Interviewer: The starting antibody Fv covers a strand and neighbouring loops of its target, plus the edge of a short helix. That target is an inhibitor I9 domain-containing protein from Longimicrobium, possibly just one domain of it.

The target sequence is: MADPGTPSYIVVFVDGTAPDAVVDALAAEHGFTPKHVFRNALQGFAAELAPEALDAVRRHPAVKYVEHDAPARVMGE

The starting antibody, numbered sequentially along each chain, is: VH: QVQLQQPGTELVNPGASLKMSCKTSGYTFTSHDMHWVKQTPGQGLEWIGAIDPGYGFTSYSQKFKGKATLTTDTSSSTAYMQLSSLTSEDSAVYYCARDSEYGFDYWGQGTSVTVSS VL: QIVLTQSPSSLAVSVGEKVTLSCKSSQSLLEPYSKRNLLAWYQQKSGRSPKLLLHWASTRHSGVPDRFTGSGSGTDFTLTISSVKAEDLAVYYCQQILDNPLTFGGGTKLEIK

Folding the sequences together gives this model.
Amino acid sequence: MADPGTPSYIVVFVDGTAPDAVVDALAAEHGFTPKHVFRNALQGFAAELAPEALDAVRRHPAVKYVEHDAPARVMGE
Amino acid sequence: QVQLQQPGTELVNPGASLKMSCKTSGYTFTSHDMHWVKQTPGQGLEWIGAIDPGYGFTSYSQKFKGKATLTTDTSSSTAYMQLSSLTSEDSAVYYCARDSEYGFDYWGQGTSVTVSS
Amino acid sequence: QIVLTQSPSSLAVSVGEKVTLSCKSSQSLLEPYSKRNLLAWYQQKSGRSPKLLLHWASTRHSGVPDRFTGSGSGTDFTLTISSVKAEDLAVYYCQQILDNPLTFGGGTKLEIK
């Protein structure tokens, strides 16, 4: 479990990425548990990421960008 | 035990709108997207779209944009699909189905919609 | 969109016979990062919802009997039932989960003589 106040992020992968395989590898290596894996409207995941994990995720070749996780909203395609 | 519960039948008038439910239990509702699928004898199984219940992201098949609207209520672990401006072509069985990396691993029993002529 | 073409559209066989059902995709379903073919097979019995049989083209879903096997890669996929039982009477659908819109094949109706 991350420390209190660990920020949550939405991590978006480059197009064509298999999100489950990449998320599983990153989670195992950096000790986080994804809150959700996105397969449909976009490819990626949401998770609380400590600074070390965030740095590793940002550098991963499959990662297109990372944003702070905001309150949920309805989004189109 | 994962369950997706749908009402069995809906009889509706042409031109009306219908909002149907898919009540879930046996898993964390926000951990999986929900898909909706239309089944007719002539078109088989057609993917309508998907909704991410935690973040509200949606994706629709182009054919169903403007026809279907997907929403969720996380407090009741229920997904909804609204069909607008109903015609006889909307008469079908509609399934909700849970997303997984394997495909749709759990399905509701389907709602049979009949639009009176 | 990715088009899946299933053949035959229907067939009738006797209990104990081997059947082979085809699903052909308009483009490769091999996902390059995971090396998985993102194709699922479903069984739908009359009056019931579809049931996931196989995922990743060839992996049996939990509880699915081993007489059901899947094969193929890229664009050509096969579901084989090694010795058909009466309970296998159903329509079988393939589905691709590689790219939106997600699409299904037209189905193969298996009847028992």
């Amino acid at each position: 479990m991350a420390d209190p106040g660990t920020p949550s992020y939405i991590v978006v992968f480059v197009d064509g990425t298999a999100p489950d395989a990449v998320v599983d590898a990153l989670a195992a290596e950096h000790g986080f548990t994804p809150k959700h894996v996105f397969r449909n409207a976009l490819q990626g995941f949401a998770a609380e990421l400590a600074p070390e994990a965030l740095d590793a995720v940002r550098r991963h070749p499959a990662v297109k960008y990372v944003e702070h996780d905001a309150p949920a909203r309805v989004m189109g395609e | 035990q994962v369950q997706l519960q749908q009402p069995g039948t809906e009889l509706v008038n042409p031109g009306a709108s219908l909002k149907m439910s898919c009540k879930t239990s046996g898993y964390t509702f926000t951990s999986h997207d929900m898909h909706w699928v239309k089944q007719t004898p002539g078109q088989g199984l057609e993917w309508i779209g998907a909704i991410d219940p935690g973040y509200g992201f949606t994706s629709y098949s182009q054919k169903f944009k403007g026809k279907a609207t997907l929403t969720t209520d996380t407090s009741s672990s229920t997904a909804y699909m609204q069909l607008s401006s109903l015609t006889s072509e909307d008469s079908a069985v509609y399934y909700c189905a849970r997303d997984s990396e394997y495909g749709f691993d759990y399905w509701g029993q389907g709602t049979s919609v009949t639009v009176s002529s | 969109q990715i088009v899946l073409t299933q053949s035959p559209s229907s067939l009738a066989v006797s209990v104990g016979e081997k059947v082979t059902l085809s699903c052909k995709s308009s483009q490769s379903l091999l996902e390059p990062y995971s090396k998985r073919n993102l194709l699922a097979w479903y069984q739908q019995k009359s009056g019931r919802s579809p049931k996931l049989l196989l995922h990743w083209a060839s992996t049996r879903h939990s509880g699915v009997p081993d007489r059901f096997t899947g094969s193929g890669s890229g664009t050509d996929f096969t579901l084989t039932i090694s010795s058909v039982k009466a309970e296998d009477l159903a329509v079988y659908y393939c589905q691709q989960i590689l790219d939106n819109p997600l699409t299904f094949g037209g189905g193969t109706k298996l009847e028992i003589k």

Designer: All structures and binding effects here are computed, not measured.

Interviewer: The first candidate is heavy-chain p.Gly54Phe + p.Ser100Thr. Gly54, in CDR-H2, makes no lasting contact, and Ser100, in CDR-H3, grazes target Arg39. Any binding benefit?

Designer: Yes, a predicted benefit, making this the current lead. Phe54 rests against target Lys35 and His36, while Thr100 still only grazes Arg39. The ring plausibly adds buried surface, though either substitution could contribute.

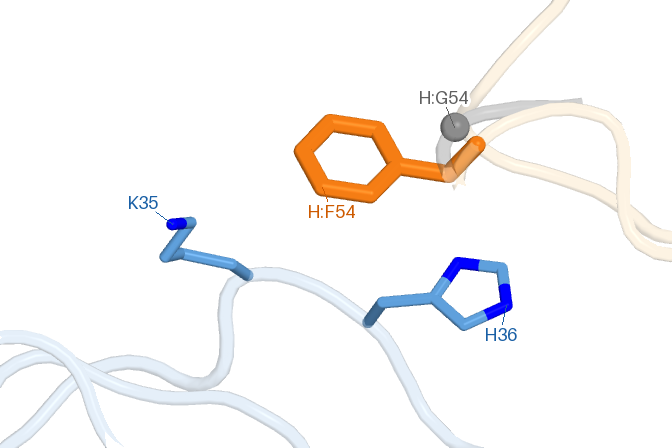
Heavy-chain p.Gly54Phe beside target Lys35 and His36, with the old side chain gray, the new one orange and target residues blue. Here and below, any dashes link polar atoms that lie close in one sampled model; a bond that most other predictions lack is treated as absent in the text.

Interviewer: Heavy-chain Glu101 lies against target Asp20, close to both its negative charge and Asp24's. With p.Glu101Ser, does the binder hold on differently?

Designer: Yes, it's predicted to lose hold. Ser101 hydrogen-bonds to Asp20 and removes the like charge, so the contacts don't explain the loss.

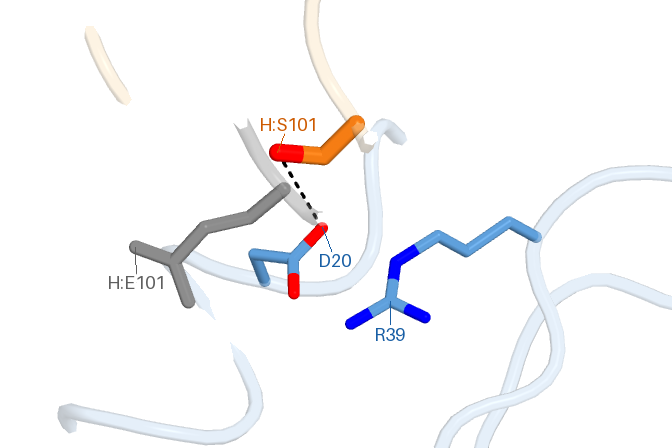
Heavy-chain p.Glu101Ser with target Asp20 and Arg39.

Interviewer: Light-chain Asn100, in CDR-L3, hydrogen-bonds to target Asn40's backbone. How does heavy-chain p.Glu101Ser + light-chain p.Asn100Asp alter recognition?

Designer: Predicted recognition worsens. Both new residues only skim the target, and heavy-chain Asp99 loses its salt bridge to target Arg39. Aspartate lacks asparagine's hydrogen-bond donor, which may matter, but the serine is already unfavourable alone.

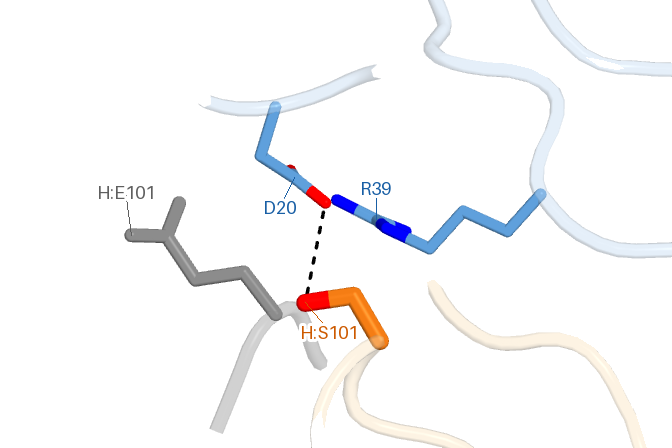
Heavy-chain p.Glu101Ser in the paired candidate, with target Asp20 and Arg39.

Interviewer: Heavy-chain Ser31 has no steady contact, while Phe57 sits against target Phe38 and Leu42. What's the verdict on p.Ser31Tyr + p.Phe57Arg?

Designer: Very unfavourable, with much weaker predicted binding and no reliable placement on the target. Arginine probably suits that hydrophobic patch poorly, though the tyrosine may share the blame.

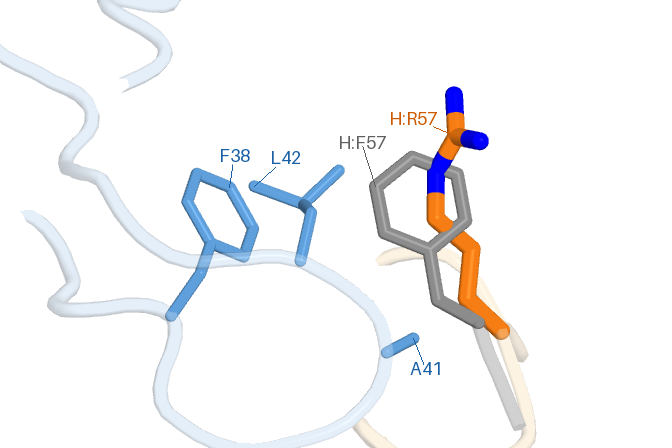
Heavy-chain p.Phe57Arg laid onto the earlier design's pose, near target Phe38, Ala41 and Leu42.

Interviewer: Heavy-chain Asp52 hydrogen-bonds to target His36 and touches Phe38; Ser59 meets target Asn40 and Ala41. After p.Asp52Trp + p.Ser59Ile, how well does it bind?

Designer: Probably far less well, and the modelled arrangement is uncertain. Replacing a small hydrogen-bond acceptor with bulky tryptophan may crowd His36, but the isoleucine's effect can't be separated.

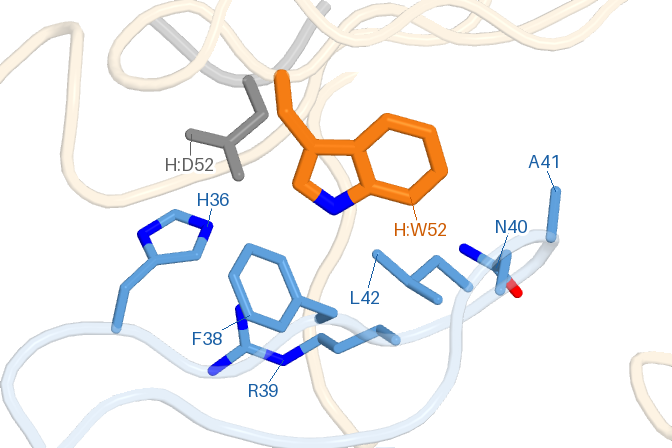
Heavy-chain p.Asp52Trp near target His36, Phe38 and Asn40.

Interviewer: Light-chain Asp99, in CDR-L3, has no persistent target contact. Any benefit from p.Asp99Leu?

Designer: Yes, a large predicted benefit, and it becomes the current lead. Leu99 nestles against target Asp15, probably adding packing while removing a negative charge near an acidic residue. Light-chain Glu31 also gains a hydrogen bond to target Ala18's backbone, although heavy-chain Phe54 leaves target Lys35.

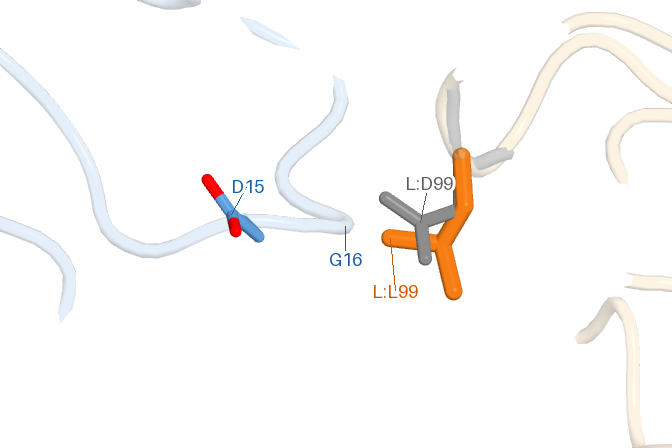
Light-chain p.Asp99Leu beside target Asp15 and Gly16, with the old binder laid onto the new pose.

Interviewer: Heavy-chain Asp52 still bonds to target His36. Tyr55 touches target Phe38 and Ala46 and hydrogen-bonds to Asp69. Does p.Asp52Glu + p.Tyr55Ile change the grip?

Designer: Yes, the predicted grip weakens. Glu52 keeps the His36 bond, but Ile55 reaches only Phe38, and heavy-chain Phe57 loses that same target ring. The longer acid or the branched isoleucine may disturb the loop's fit.

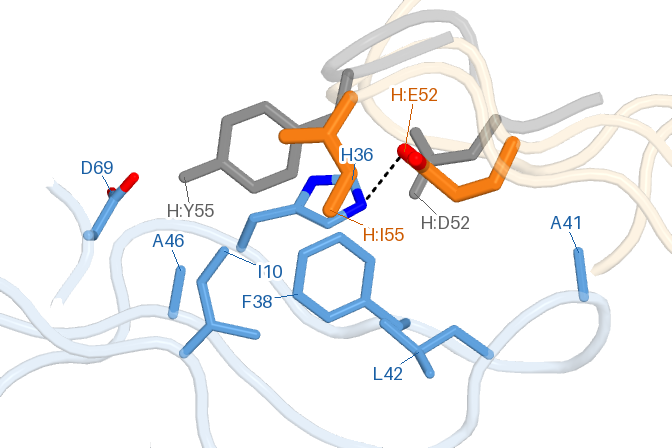
Heavy-chain p.Asp52Glu + p.Tyr55Ile near target His36, Phe38, Ala46 and Asp69.

Interviewer: Light-chain Asn100 now bonds to both the backbone and side chain of target Asn40. How does heavy-chain p.Asp52Glu + light-chain p.Asn100Phe affect recognition?

Designer: Predicted recognition worsens sharply, leaving no trustworthy pose. Phenylalanine cannot make those hydrogen bonds, a likely cost, though Glu52 may contribute too.

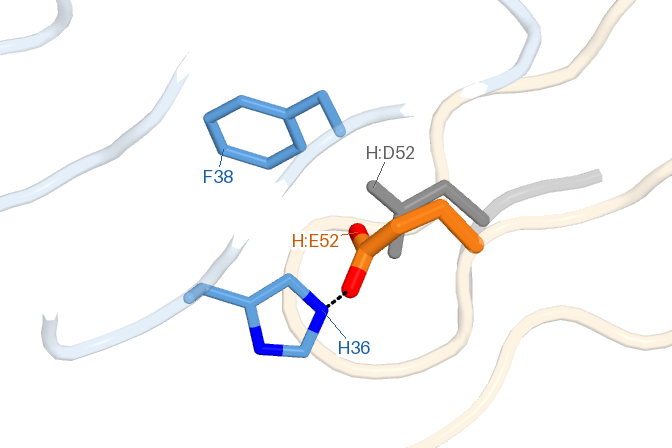
Heavy-chain p.Asp52Glu with target His36 and Phe38.

Interviewer: Light-chain Ser34, in CDR-L1, brushes target Ala18 and Ala21. Your verdict on p.Ser34Ala?

Designer: Neutral. Predicted binding is essentially unchanged, so the current lead stays. Alanine brushes the same residues, suggesting the hydroxyl does little.

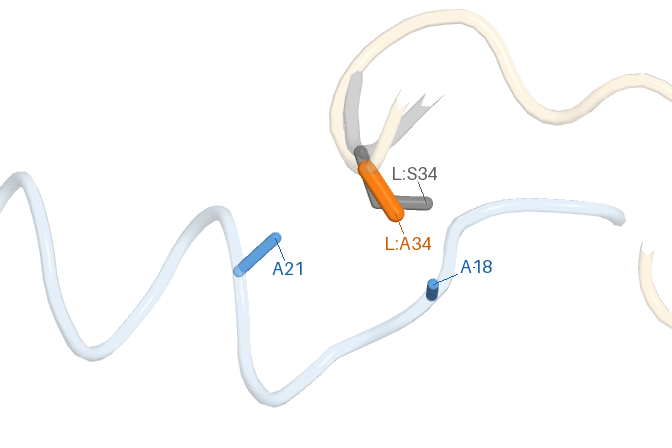
Light-chain p.Ser34Ala with target Ala18 and Ala21.

Interviewer: Heavy-chain Ser31 now grazes target Arg39, and Ser59 touches target Ala41. After p.Ser31Thr + p.Ser59Met, how well does it bind?

Designer: Probably about as well, so neither is kept. Thr31 makes no steady contact, and Met59 still meets Ala41. Position 59 apparently has room for a longer, flexible side chain.

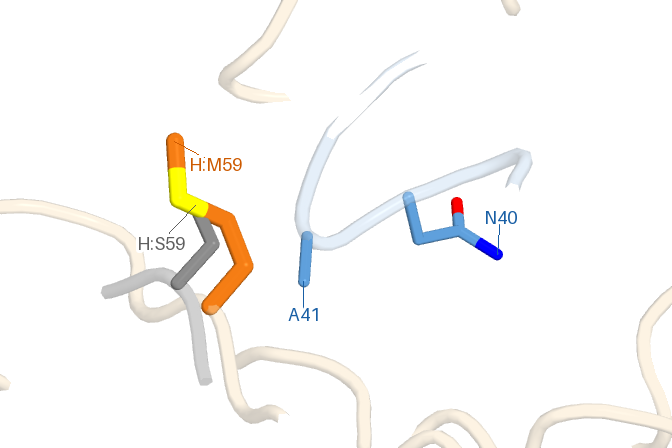
Heavy-chain p.Ser59Met beside target Asn40 and Ala41.

Interviewer: Heavy-chain Glu101 sits against target Asp20, and light-chain Leu99 against target Asp15. Any benefit from heavy-chain p.Glu101Ile + light-chain p.Leu99Glu?

Designer: None. It's a large predicted liability, with no dependable bound structure. Returning an acid to Asp15's neighbourhood plausibly causes repulsion, but losing Glu101 may also hurt, as it does with serine.

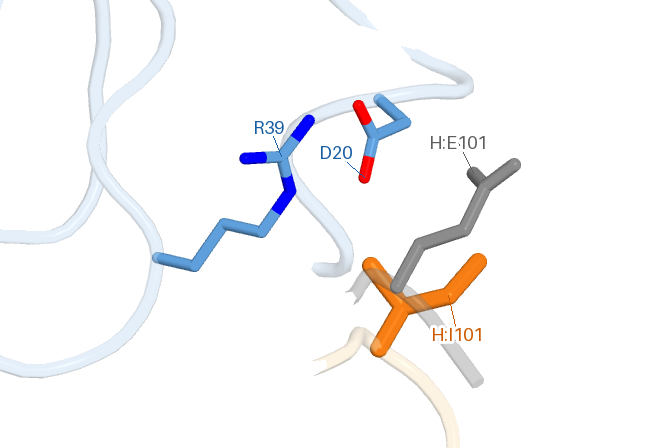
Heavy-chain p.Glu101Ile with target Asp20 and Arg39.

Interviewer: Light-chain Tyr33 covers target Val22, His60, Pro61 and Ala62, hydrogen-bonding to Ala62's backbone. Heavy-chain Tyr55 retains its contacts with target Phe38, Ala46 and Asp69. Does heavy-chain p.Tyr55Ser + light-chain p.Tyr33His hold on differently?

Designer: Not really; the prediction is much the same, and the current lead stands. Ser55 hardly reaches Phe38, while His33 keeps Val22, Pro61 and Ala62. Both tyrosine hydrogen bonds disappear, suggesting neither is essential.

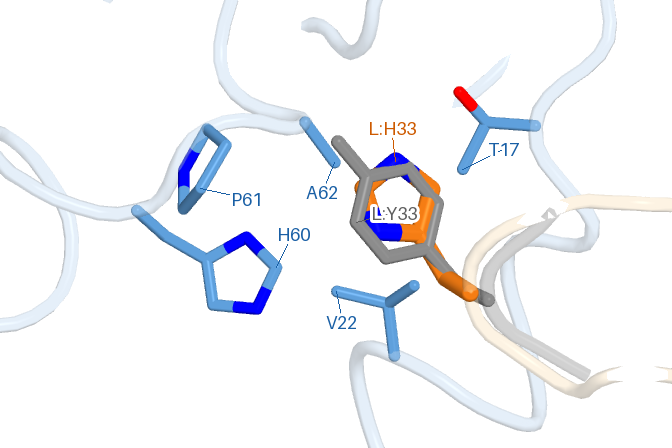
Light-chain p.Tyr33His near target Val22, His60, Pro61 and Ala62.

Interviewer: At those same tyrosines, how does heavy-chain p.Tyr55Met + light-chain p.Tyr33Phe alter recognition?

Designer: Predicted recognition improves, and this becomes the current lead. Met55 lies against target Ile10 and Phe38, and heavy-chain Phe54 now reaches Phe38 too. Phe33 preserves the tyrosine's packing without its hydrogen bond. Nonpolar side chains seem to suit these largely hydrophobic patches, though the credit can't be divided.

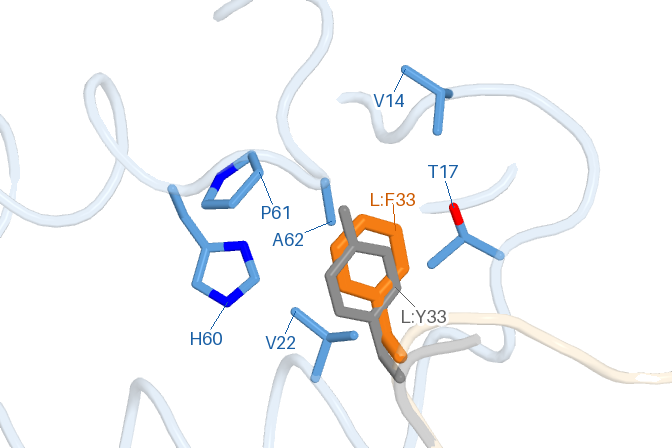
Light-chain p.Tyr33Phe near target Val22, His60, Pro61 and Ala62.

Interviewer: Heavy-chain Thr100 grazes target Arg39, and light-chain Phe33 covers target Val22 and His60 through Ala62. What's the verdict on heavy-chain p.Thr100Ser + light-chain p.Phe33Tyr?

Designer: Unfavourable, with weaker predicted binding. Ser100 still grazes Arg39, while Tyr33 trades Pro61 and Ala62 for Ala21. Target Asn40 gains heavy-chain hydrogen bonds but loses its side-chain bond to light-chain Asn100. Either reversion might unsettle the fit.

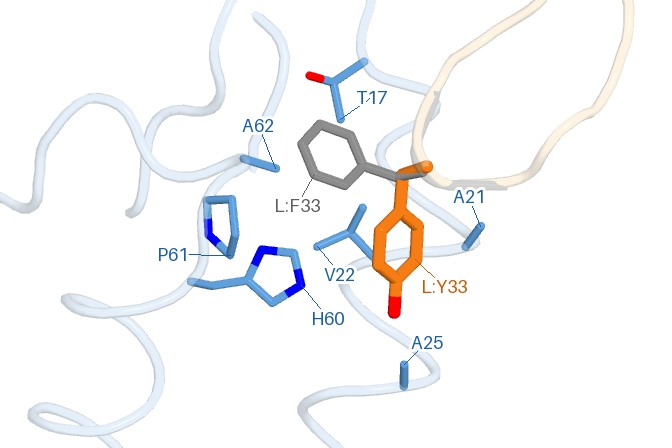
Light-chain p.Phe33Tyr near target Ala21, Val22, His60 and Pro61.

Interviewer: Heavy-chain Asp99 forms a salt bridge with target Arg39. After heavy-chain p.Asp99Asn + light-chain p.Phe33Tyr, how well does it bind?

Designer: Probably about as well as the current lead, which stays. Asn99 only skims Arg39, and Tyr33 again shifts toward target Ala21. So the salt bridge looks dispensable, and the tyrosine alone may not explain the previous candidate's loss.

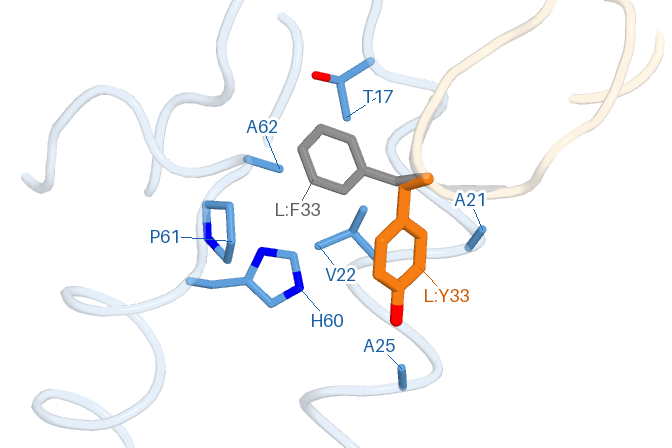
Light-chain p.Phe33Tyr in this pairing, near target Ala21, Val22 and His60.

Interviewer: Which design comes out best overall?

Designer: The one carrying heavy-chain p.Gly54Phe + p.Tyr55Met + p.Ser100Thr and light-chain p.Tyr33Phe + p.Asp99Leu. It is predicted to bind far better than the start, with a confidently modelled interface.

Its sequence is: VH: QVQLQQPGTELVNPGASLKMSCKTSGYTFTSHDMHWVKQTPGQGLEWIGAIDPFMGFTSYSQKFKGKATLTTDTSSSTAYMQLSSLTSEDSAVYYCARDTEYGFDYWGQGTSVTVSS VL: QIVLTQSPSSLAVSVGEKVTLSCKSSQSLLEPFSKRNLLAWYQQKSGRSPKLLLHWASTRHSGVPDRFTGSGSGTDFTLTISSVKAEDLAVYYCQQILLNPLTFGGGTKLEIK

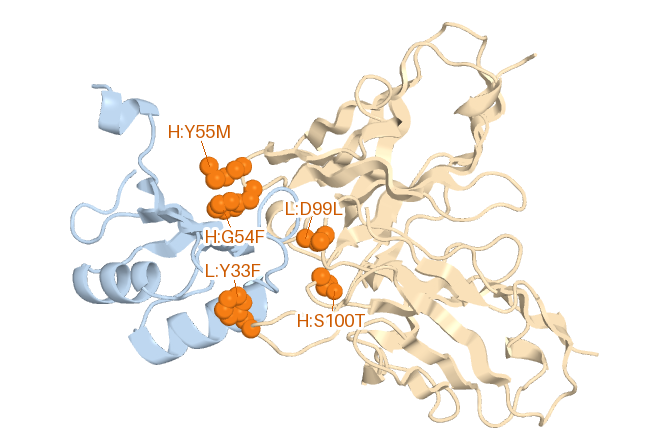
The final complex, with the target pale blue, the binder pale orange and side chains differing from the start as orange spheres.

Interviewer: What does this target want from a binder?

Designer: The predictions favour hydrophobic heavy-chain residues at 54, 55 and 57 around target Phe38, and a light-chain ring at 33 over target Val22 and His60 through Ala62. The clearest single gain is leucine replacing aspartate at light-chain 99, beside target Asp15.

They also favour keeping short hydrogen-bonding partners: heavy-chain Asp52 for target His36, and light-chain Asn100 for target Asn40. Heavy-chain Glu101 is worth retaining despite its acidic neighbour, whereas light-chain 34 and heavy-chain 59 tolerate some change.

They argue against an acid at light-chain 99 and, on evidence from paired substitutions only, against charge at heavy-chain 57 or bulky rings at heavy-chain 52 and light-chain 100.